Scientist: The target is the medium/long-chain acyl-CoA thioesterase YigI: MTPAGLQQRIEASFARQGLMRVIEARVTEVAPGRCVIEAPFRKTLTQQHGFLHAGVLTMLADNACGYAALTLLPPEQEVLTAELKVNFLRPARGVLAIARAEVLKPGRTLTVARAEVWMRMEDGAETLCAAMQATLVPSLTQ

The starting binder is an antibody Fv: VH: QVQLVQSGAEVKKPGASVKVSCKAFGYTFIYHNIHWVRQAPGQGLEWVGWIDLKNGKTNYAQKFQGRVTMTRDTSISTAYMELSRLRSDDTAVYYCARNAFMGPDFGIWGQGTMVTVSS VL: DIQMTQSPSSVSASVGDRVTIACRASESISDELNWYQQRPGKAPQLLIYAASRLVSGVPSRFSGSGSGTDFTLTINSLQPEDFATYYCQQRRRRPFTFGGGTKLEIK

In silico complex, binder last:
Amino acid sequence: MTPAGLQQRIEASFARQGLMRVIEARVTEVAPGRCVIEAPFRKTLTQQHGFLHAGVLTMLADNACGYAALTLLPPEQEVLTAELKVNFLRPARGVLAIARAEVLKPGRTLTVARAEVWMRMEDGAETLCAAMQATLVPSLTQ
Amino acid sequence: QVQLVQSGAEVKKPGASVKVSCKAFGYTFIYHNIHWVRQAPGQGLEWVGWIDLKNGKTNYAQKFQGRVTMTRDTSISTAYMELSRLRSDDTAVYYCARNAFMGPDFGIWGQGTMVTVSS
Amino acid sequence: DIQMTQSPSSVSASVGDRVTIACRASESISDELNWYQQRPGKAPQLLIYAASRLVSGVPSRFSGSGSGTDFTLTINSLQPEDFATYYCQQRRRRPFTFGGGTKLEIK
């Protein structure tokens, strides 16, 4: 599959996610075993101290891991997250959340991926706010 | 393949300006900031500054304030660094760099552009 | 600005030797220190980030240690391709300053 075809596949799947639309997230970079998803900071996505909610960081990282894994699967397969662990490292302040994921271990039965969520500040500096490792399993369309 | 390709070598006289280009391949240009670093012959590395390619915001090392301008043209995935009022101690190789895939560290570098300032 | 001091400025060594290069920061930079290798006529390449984390694909004979103000890069069992110049860089605070470099030459 060409790089443009891979991008289109991932974007088509992403577009069917209502939650990603609600948070105005979008896929920005796709390559074999890699995916980047961004979402703008919005006040409606914050926790009680004005930082992005931990759940928002988690869903961005989980999606990025899932799509990183999906890039390595046949077109007829989807992917499900079997488990994830996330550590929140710093408060999520900034203008843009950036989830970057890569596959650590592809496999016939399991795929292990990792992701990091960075917050970009108004001046362009980036701060690491969350780190995740996830186990993805292939599934047929459901 | 992710790569940064820079414009060719330049020879300039003192007082002139130079504009170095850095064209990106293999990734979505505006999602990764570009840093500029220079190296005088036989010398070490010096950070010049950086540009946010999405909004055009810049940050320059104090030493270069007033003489350097960093810009981009998103339609051709190209960043530029212009240095004005050149003097002989601006003779250096000028590199552009972007972050590694997983973080902001300088993991991807252009091949460098030699700028020679001589009378 | 945070000053980065490397020592030595050059070192002569033979293939198979162990070499240690020092880098000192003028104030604490925690672990926010990178090491780069630069071969003649080439752009720098990132070897180590966060003081001790090896970039994927870099040979395991390279290691880094330190925190705060004092850092070291160690190369075990030098290979012919390791004869290059090495730079440390802090990225704690802009401007992101580099050390003066250490040239590793064949004896």

Where do they meet?

Colleague: Mainly on a face of target strands bearing many charged side chains and W118, and on the target loop containing E122 and D123. Numbering is sequential along each chain, including heavy and light. The structures are predictions, and every binding outcome comes from scoring their interfaces rather than from measurement. Each mutant is compared with the template, the best design so far.

Scientist: What does light R94S do?

Colleague: Light R94, in CDR-L3, lies against target D123 and forms a salt bridge with it. The edit is expected to enhance affinity, and this mutant becomes the template. Serine stays against D123 and hydrogen-bonds to it through both backbone and side chain. Elsewhere, heavy K57 gains a salt bridge with target E122, light E32 hydrogen-bonds to target T127, and light F96 meets target D123. A shorter residue probably lets the target loop settle closer, outweighing the lost charge pair.

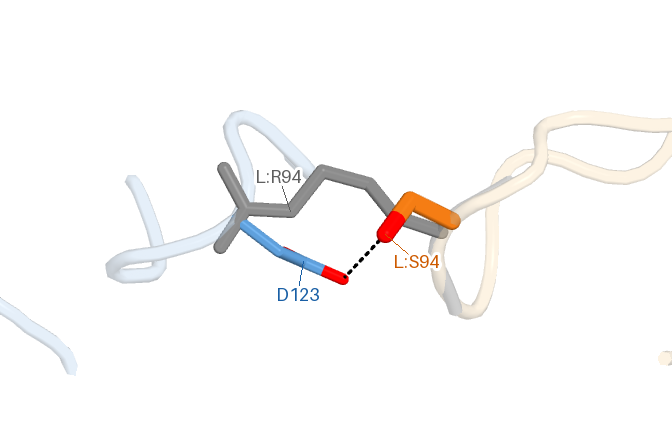
Light R94S beside target D123, with the old binder laid onto the new pose, the old side chain gray, the new one orange and the target blue. Only one of the repeated predictions is pictured each time, with dashes for its possible hydrogen bonds; the text follows the consensus of the predictions, so the two can differ.

Scientist: And light A50M?

Colleague: Light A50, in CDR-L2, only grazes target L128. Predicted affinity is about unchanged, so the template keeps alanine. Methionine reaches target W118 and L128, but the hydrogen bond from light E32 to target T127 disappears. The added hydrophobic contact and the lost bond may cancel.

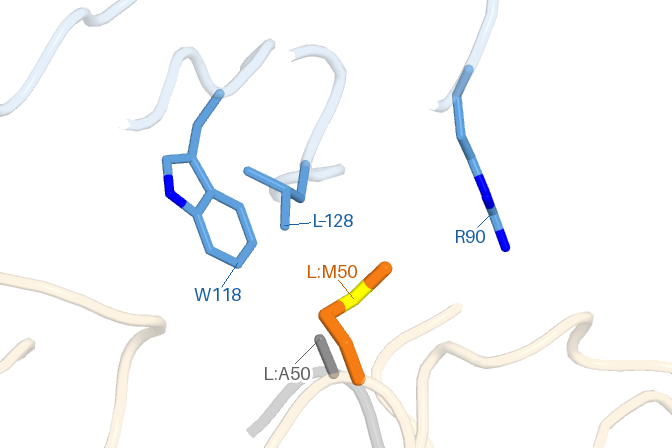
Light A50M with target R90, W118 and L128.

Scientist: What about heavy W50K?

Colleague: Heavy W50, in CDR-H2, rests on target D123 and G124. The mutant ranks far worse and is dropped. It has no reliable predicted pose, so its contacts cannot be read. Lysine might seem suited to an acidic loop, but a flexible, charged chain probably cannot replace a broad ring lying against the exposed backbone around a glycine.

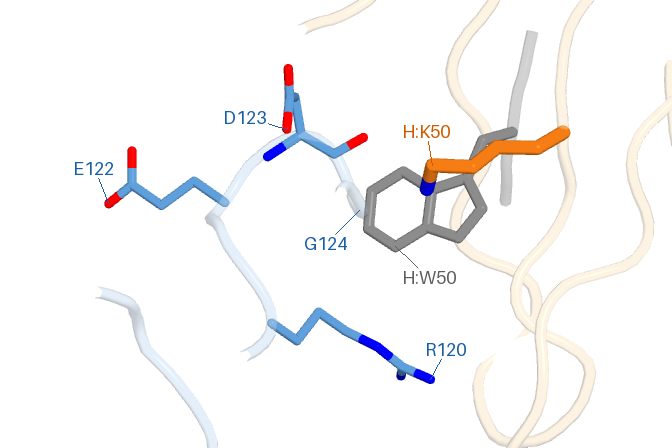
Heavy W50K with target R120, E122, D123 and G124.

Scientist: How does heavy N33F fare?

Colleague: Heavy N33, in CDR-H1, makes only marginal contact with target R120. This edit is predicted to stabilize the complex and joins the template. Phenylalanine packs against R120, and heavy F101 picks up target A31, although light F96 leaves target D123. An aromatic face suits arginine's flat, positive head and its hydrocarbon stem, which may explain the gain.

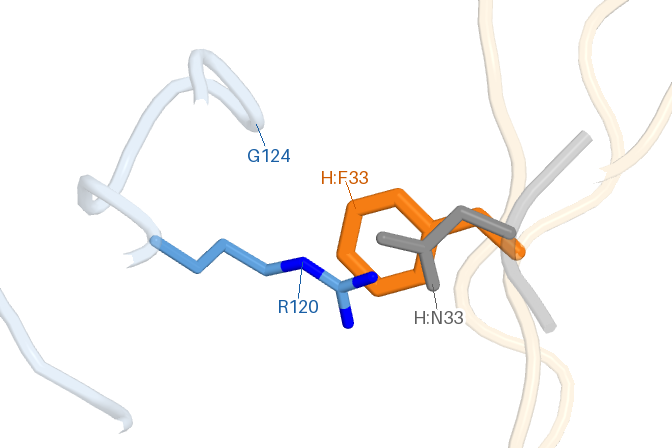
Heavy N33F with target R120 and G124.

Scientist: What happens with heavy P104W?

Colleague: Heavy P104, in CDR-H3, sits against target W118. The result is a predicted loss, so proline stays. Tryptophan keeps that contact, adds target A125 and E126, and hydrogen-bonds to E126. However, heavy N59 loses its hydrogen bond to the target D123 backbone. The bulk may shift the neighboring loop, or proline's rigidity may help shape CDR-H3. Extra local contact need not improve the whole interface.

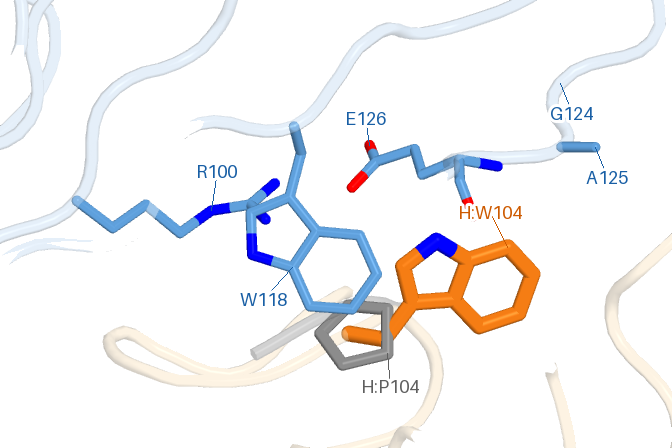
Heavy P104W with target R100, W118, G124, A125 and E126.

Scientist: And light S30V?

Colleague: Light S30, in CDR-L1, hydrogen-bonds to target R90. The mutant ranks about level with the template, which stays as it is. Valine has no hydroxyl and merely brushes R90, suggesting that this bond contributes little, perhaps because water can satisfy the arginine equally well.

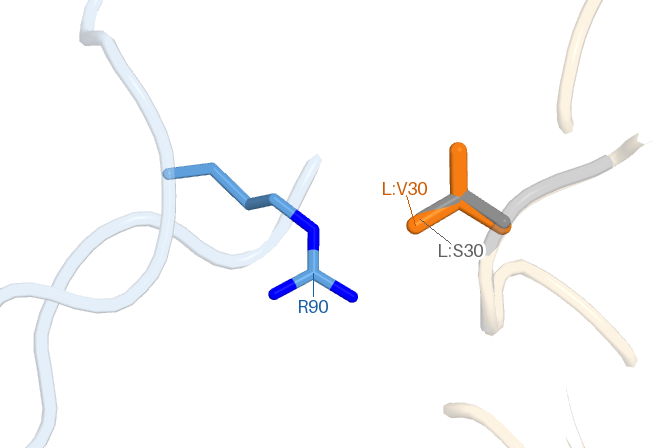
Light S30V with target R90.

Scientist: What does light F96R do?

Colleague: Light F96, in CDR-L3, covers target G124 and A125. The edit is predicted to diminish binding and is not kept. Arginine scarcely reaches G124. Heavy F33 gains contact with that glycine, light R91 hydrogen-bonds to the target E126 backbone, and heavy D105 no longer sits near E126's like charge. Against that, heavy N59 loses its bond to the target D123 backbone and heavy F101 leaves target A31. The small glycine and alanine probably suit a flat, nonpolar partner better than a charged one.

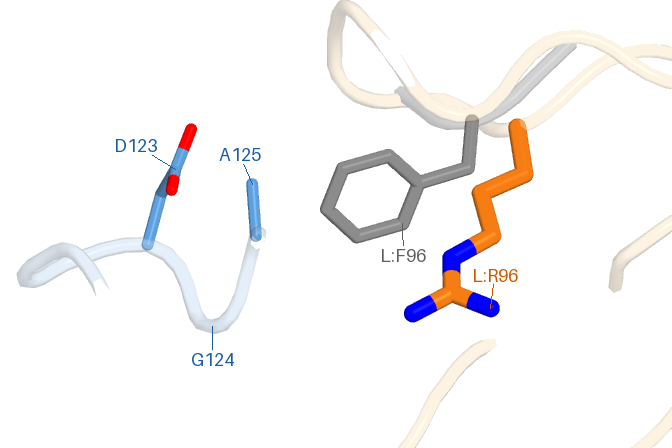
Light F96R with target D123, G124 and A125.

Scientist: How about heavy Y31M?

Colleague: Heavy Y31, in CDR-H1, lies across target R26 and T28. Methionine is expected to reduce affinity, so tyrosine remains. The new side chain holds only T28. Heavy Y27 gains target A31 and heavy F33 gains target G124, while light R91 loses a hydrogen bond to the G124 backbone. The wider ring likely spans this strand better.

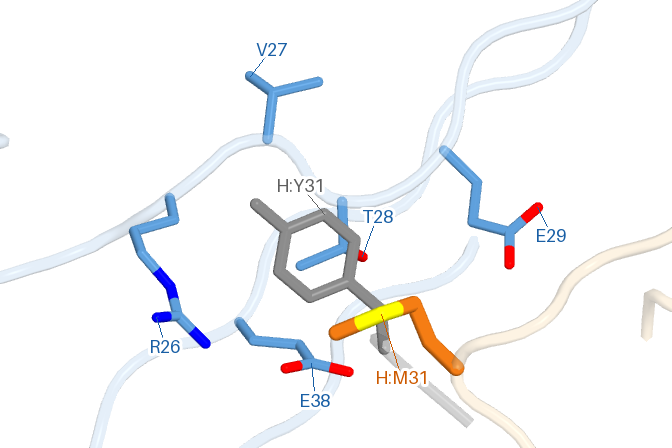
Heavy Y31M with target R26, V27, T28, E29 and E38.

Scientist: And heavy K54R?

Colleague: Heavy K54, in CDR-H2, is close to target R26, another positive charge. Predicted binding hardly moves, and the template keeps lysine. Arginine trades that apparent repulsion for a salt bridge with target E38. This looks favorable, so the contacts do not explain the tie.

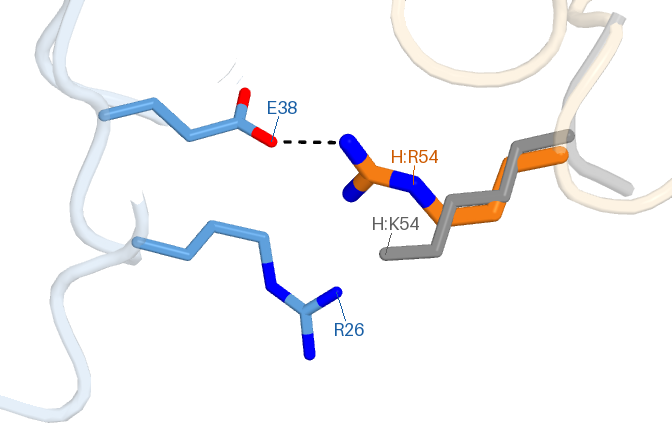
Heavy K54R with target R26 and E38.

Scientist: What comes of heavy F33G?

Colleague: Heavy F33 is the CDR-H1 ring against target R120. Glycine is predicted to destabilize the complex, so phenylalanine stays. Position 33 now has no consistent target contact. Heavy D52 forms a salt bridge with R120, and heavy N59 and F101 gain contact with target D123 and A101, respectively. But heavy Y31 leaves target R26, heavy W50 loses its hydrogen bond to the target D123 backbone, and heavy R98 loses its salt bridge with target E29. The ring seems both to fill space and to keep neighboring contacts aligned.

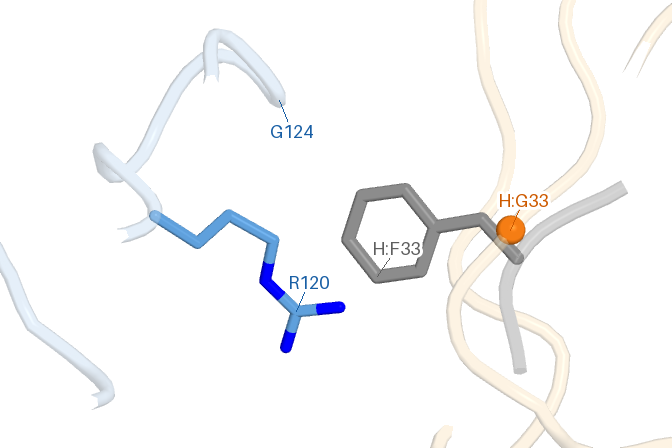
Heavy F33G with target R120 and G124.

Scientist: What about light S94D?

Colleague: Light S94, in CDR-L3, touches target D123 and makes a backbone hydrogen bond to it. The predicted loss is large, and serine is retained. The mutant cannot be placed on the target with confidence. The likely cause is repulsion between the new carboxylate and D123.

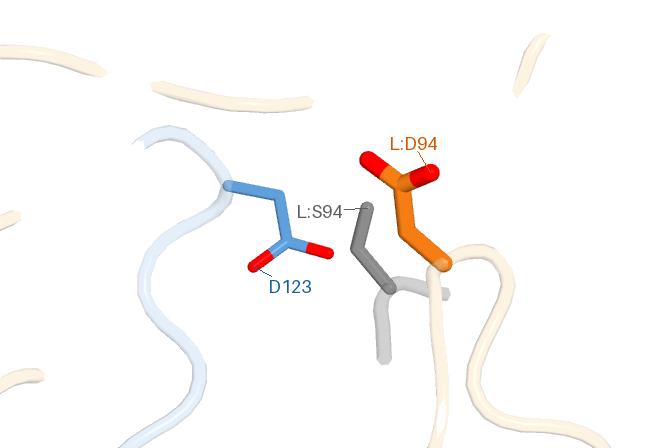
Light S94D with target D123.

Scientist: And heavy N99E?

Colleague: Heavy N99, in CDR-H3, just skims target R100. The edit is expected to reduce affinity sharply and is left out. No dependable pose emerges, so the reason is uncertain. Glutamate could in principle pair with arginine, but target E126 is also nearby, and a longer, charged side chain may be hard to bury here.

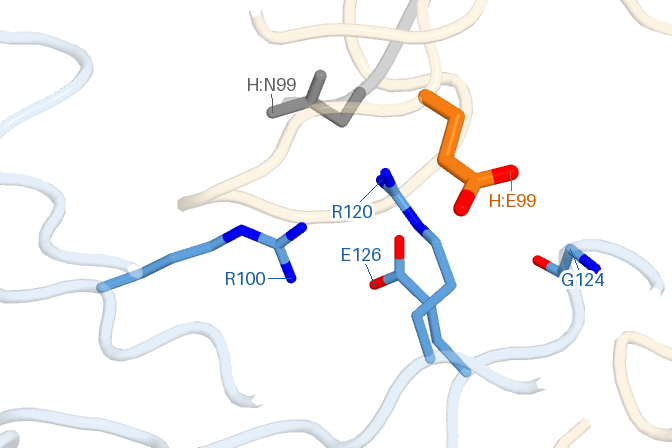
Heavy N99E, laid onto the template's pose, with target R100, R120, G124 and E126.

Scientist: How does light S94T compare?

Colleague: Again the template has serine tucked against target D123, with its backbone hydrogen bond. Threonine ranks worse and is not carried forward. It keeps both interactions and also hydrogen-bonds to D123 through its side chain. Heavy F33 gains contact with target G124, but light F96 loses its own, and light R91 loses its bond to the G124 backbone. The extra methyl group may nudge CDR-L3 away from the target loop.

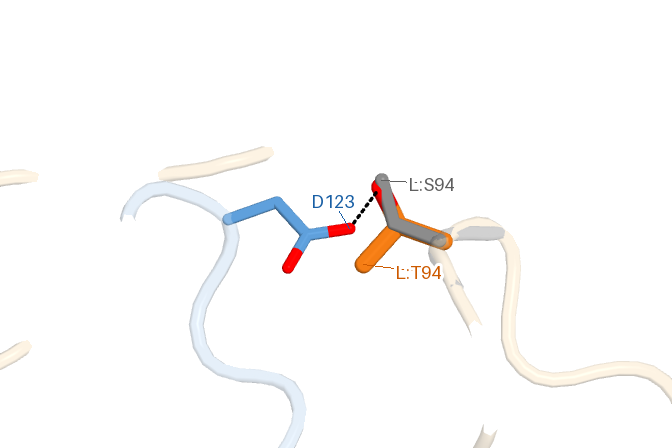
Light S94T with target D123.

Scientist: What does heavy L53P do?

Colleague: Heavy L53, in CDR-H2, has no persistent contact with the target. The edit is predicted to boost binding and enters the template. Proline makes no regular contact either. Heavy P104 gains target E126, while heavy F101 leaves target A31, heavy M102 leaves target E116, and heavy G103 loses a backbone hydrogen bond to target R100. These shifts do not account for the gain. Proline may stiffen CDR-H2 in a useful shape, but that is conjecture.

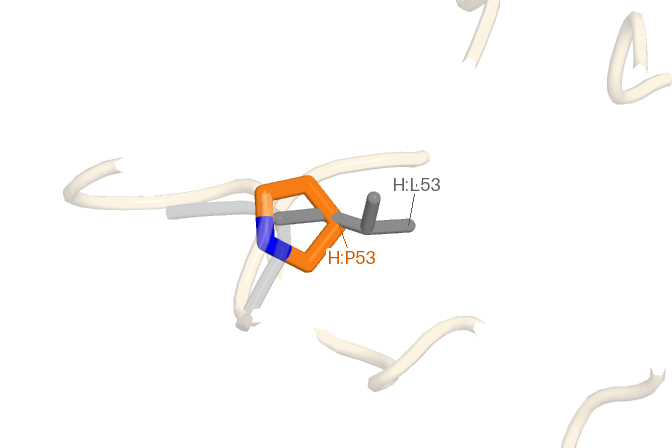
Heavy L53P, with no target residue close enough to be drawn.

Scientist: Which design ranks best overall?

Colleague: The one combining light R94S, heavy N33F and heavy L53P. It ranks far better than the start, and its interface is predicted with confidence. Its sequence is: VH: QVQLVQSGAEVKKPGASVKVSCKAFGYTFIYHFIHWVRQAPGQGLEWVGWIDPKNGKTNYAQKFQGRVTMTRDTSISTAYMELSRLRSDDTAVYYCARNAFMGPDFGIWGQGTMVTVSS VL: DIQMTQSPSSVSASVGDRVTIACRASESISDELNWYQQRPGKAPQLLIYAASRLVSGVPSRFSGSGSGTDFTLTINSLQPEDFATYYCQQRRRSPFTFGGGTKLEIK

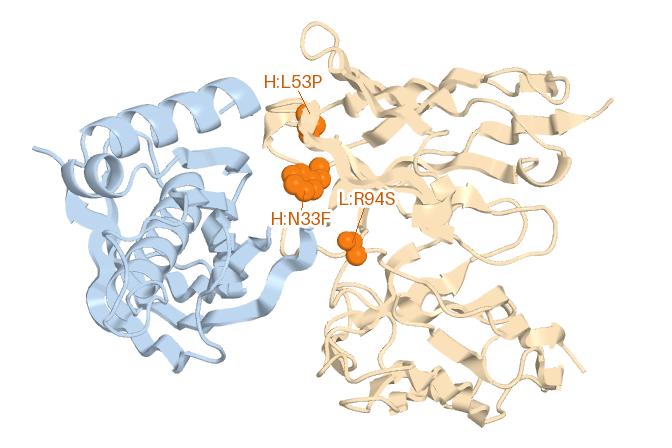
The whole final complex, with the target pale blue, the binder pale orange and the side chains that differ from the start as orange spheres.

Scientist: So what does this target want from a binder?

Colleague: The predictions favor a close fit around target D123 to A125, with aromatic rings at heavy 50 and light 96 and a small, neutral serine at light 94. They also favor rings at heavy 33, against target R120, and heavy 31, against target T28. Proline is preferred to tryptophan at heavy 104, on target W118, and to leucine at heavy 53, away from direct contact.

In the modelled complex, heavy F101 and M102 add hydrophobic packing on the strands. Salt bridges join heavy K57 and R98 to target E122 and E29, and light D31 and R53 to target R90 and E116, though no mutant tests these binder positions.

The predictions argue against replacing the interface rings with charged or slimmer residues, placing an acid at light 94 or heavy 99, or enlarging light 94. They are largely indifferent to the edits tried at light 30, light 50 and heavy 54. Although this surface is rich in charges, they favor a matching shape more consistently than an added charge pair.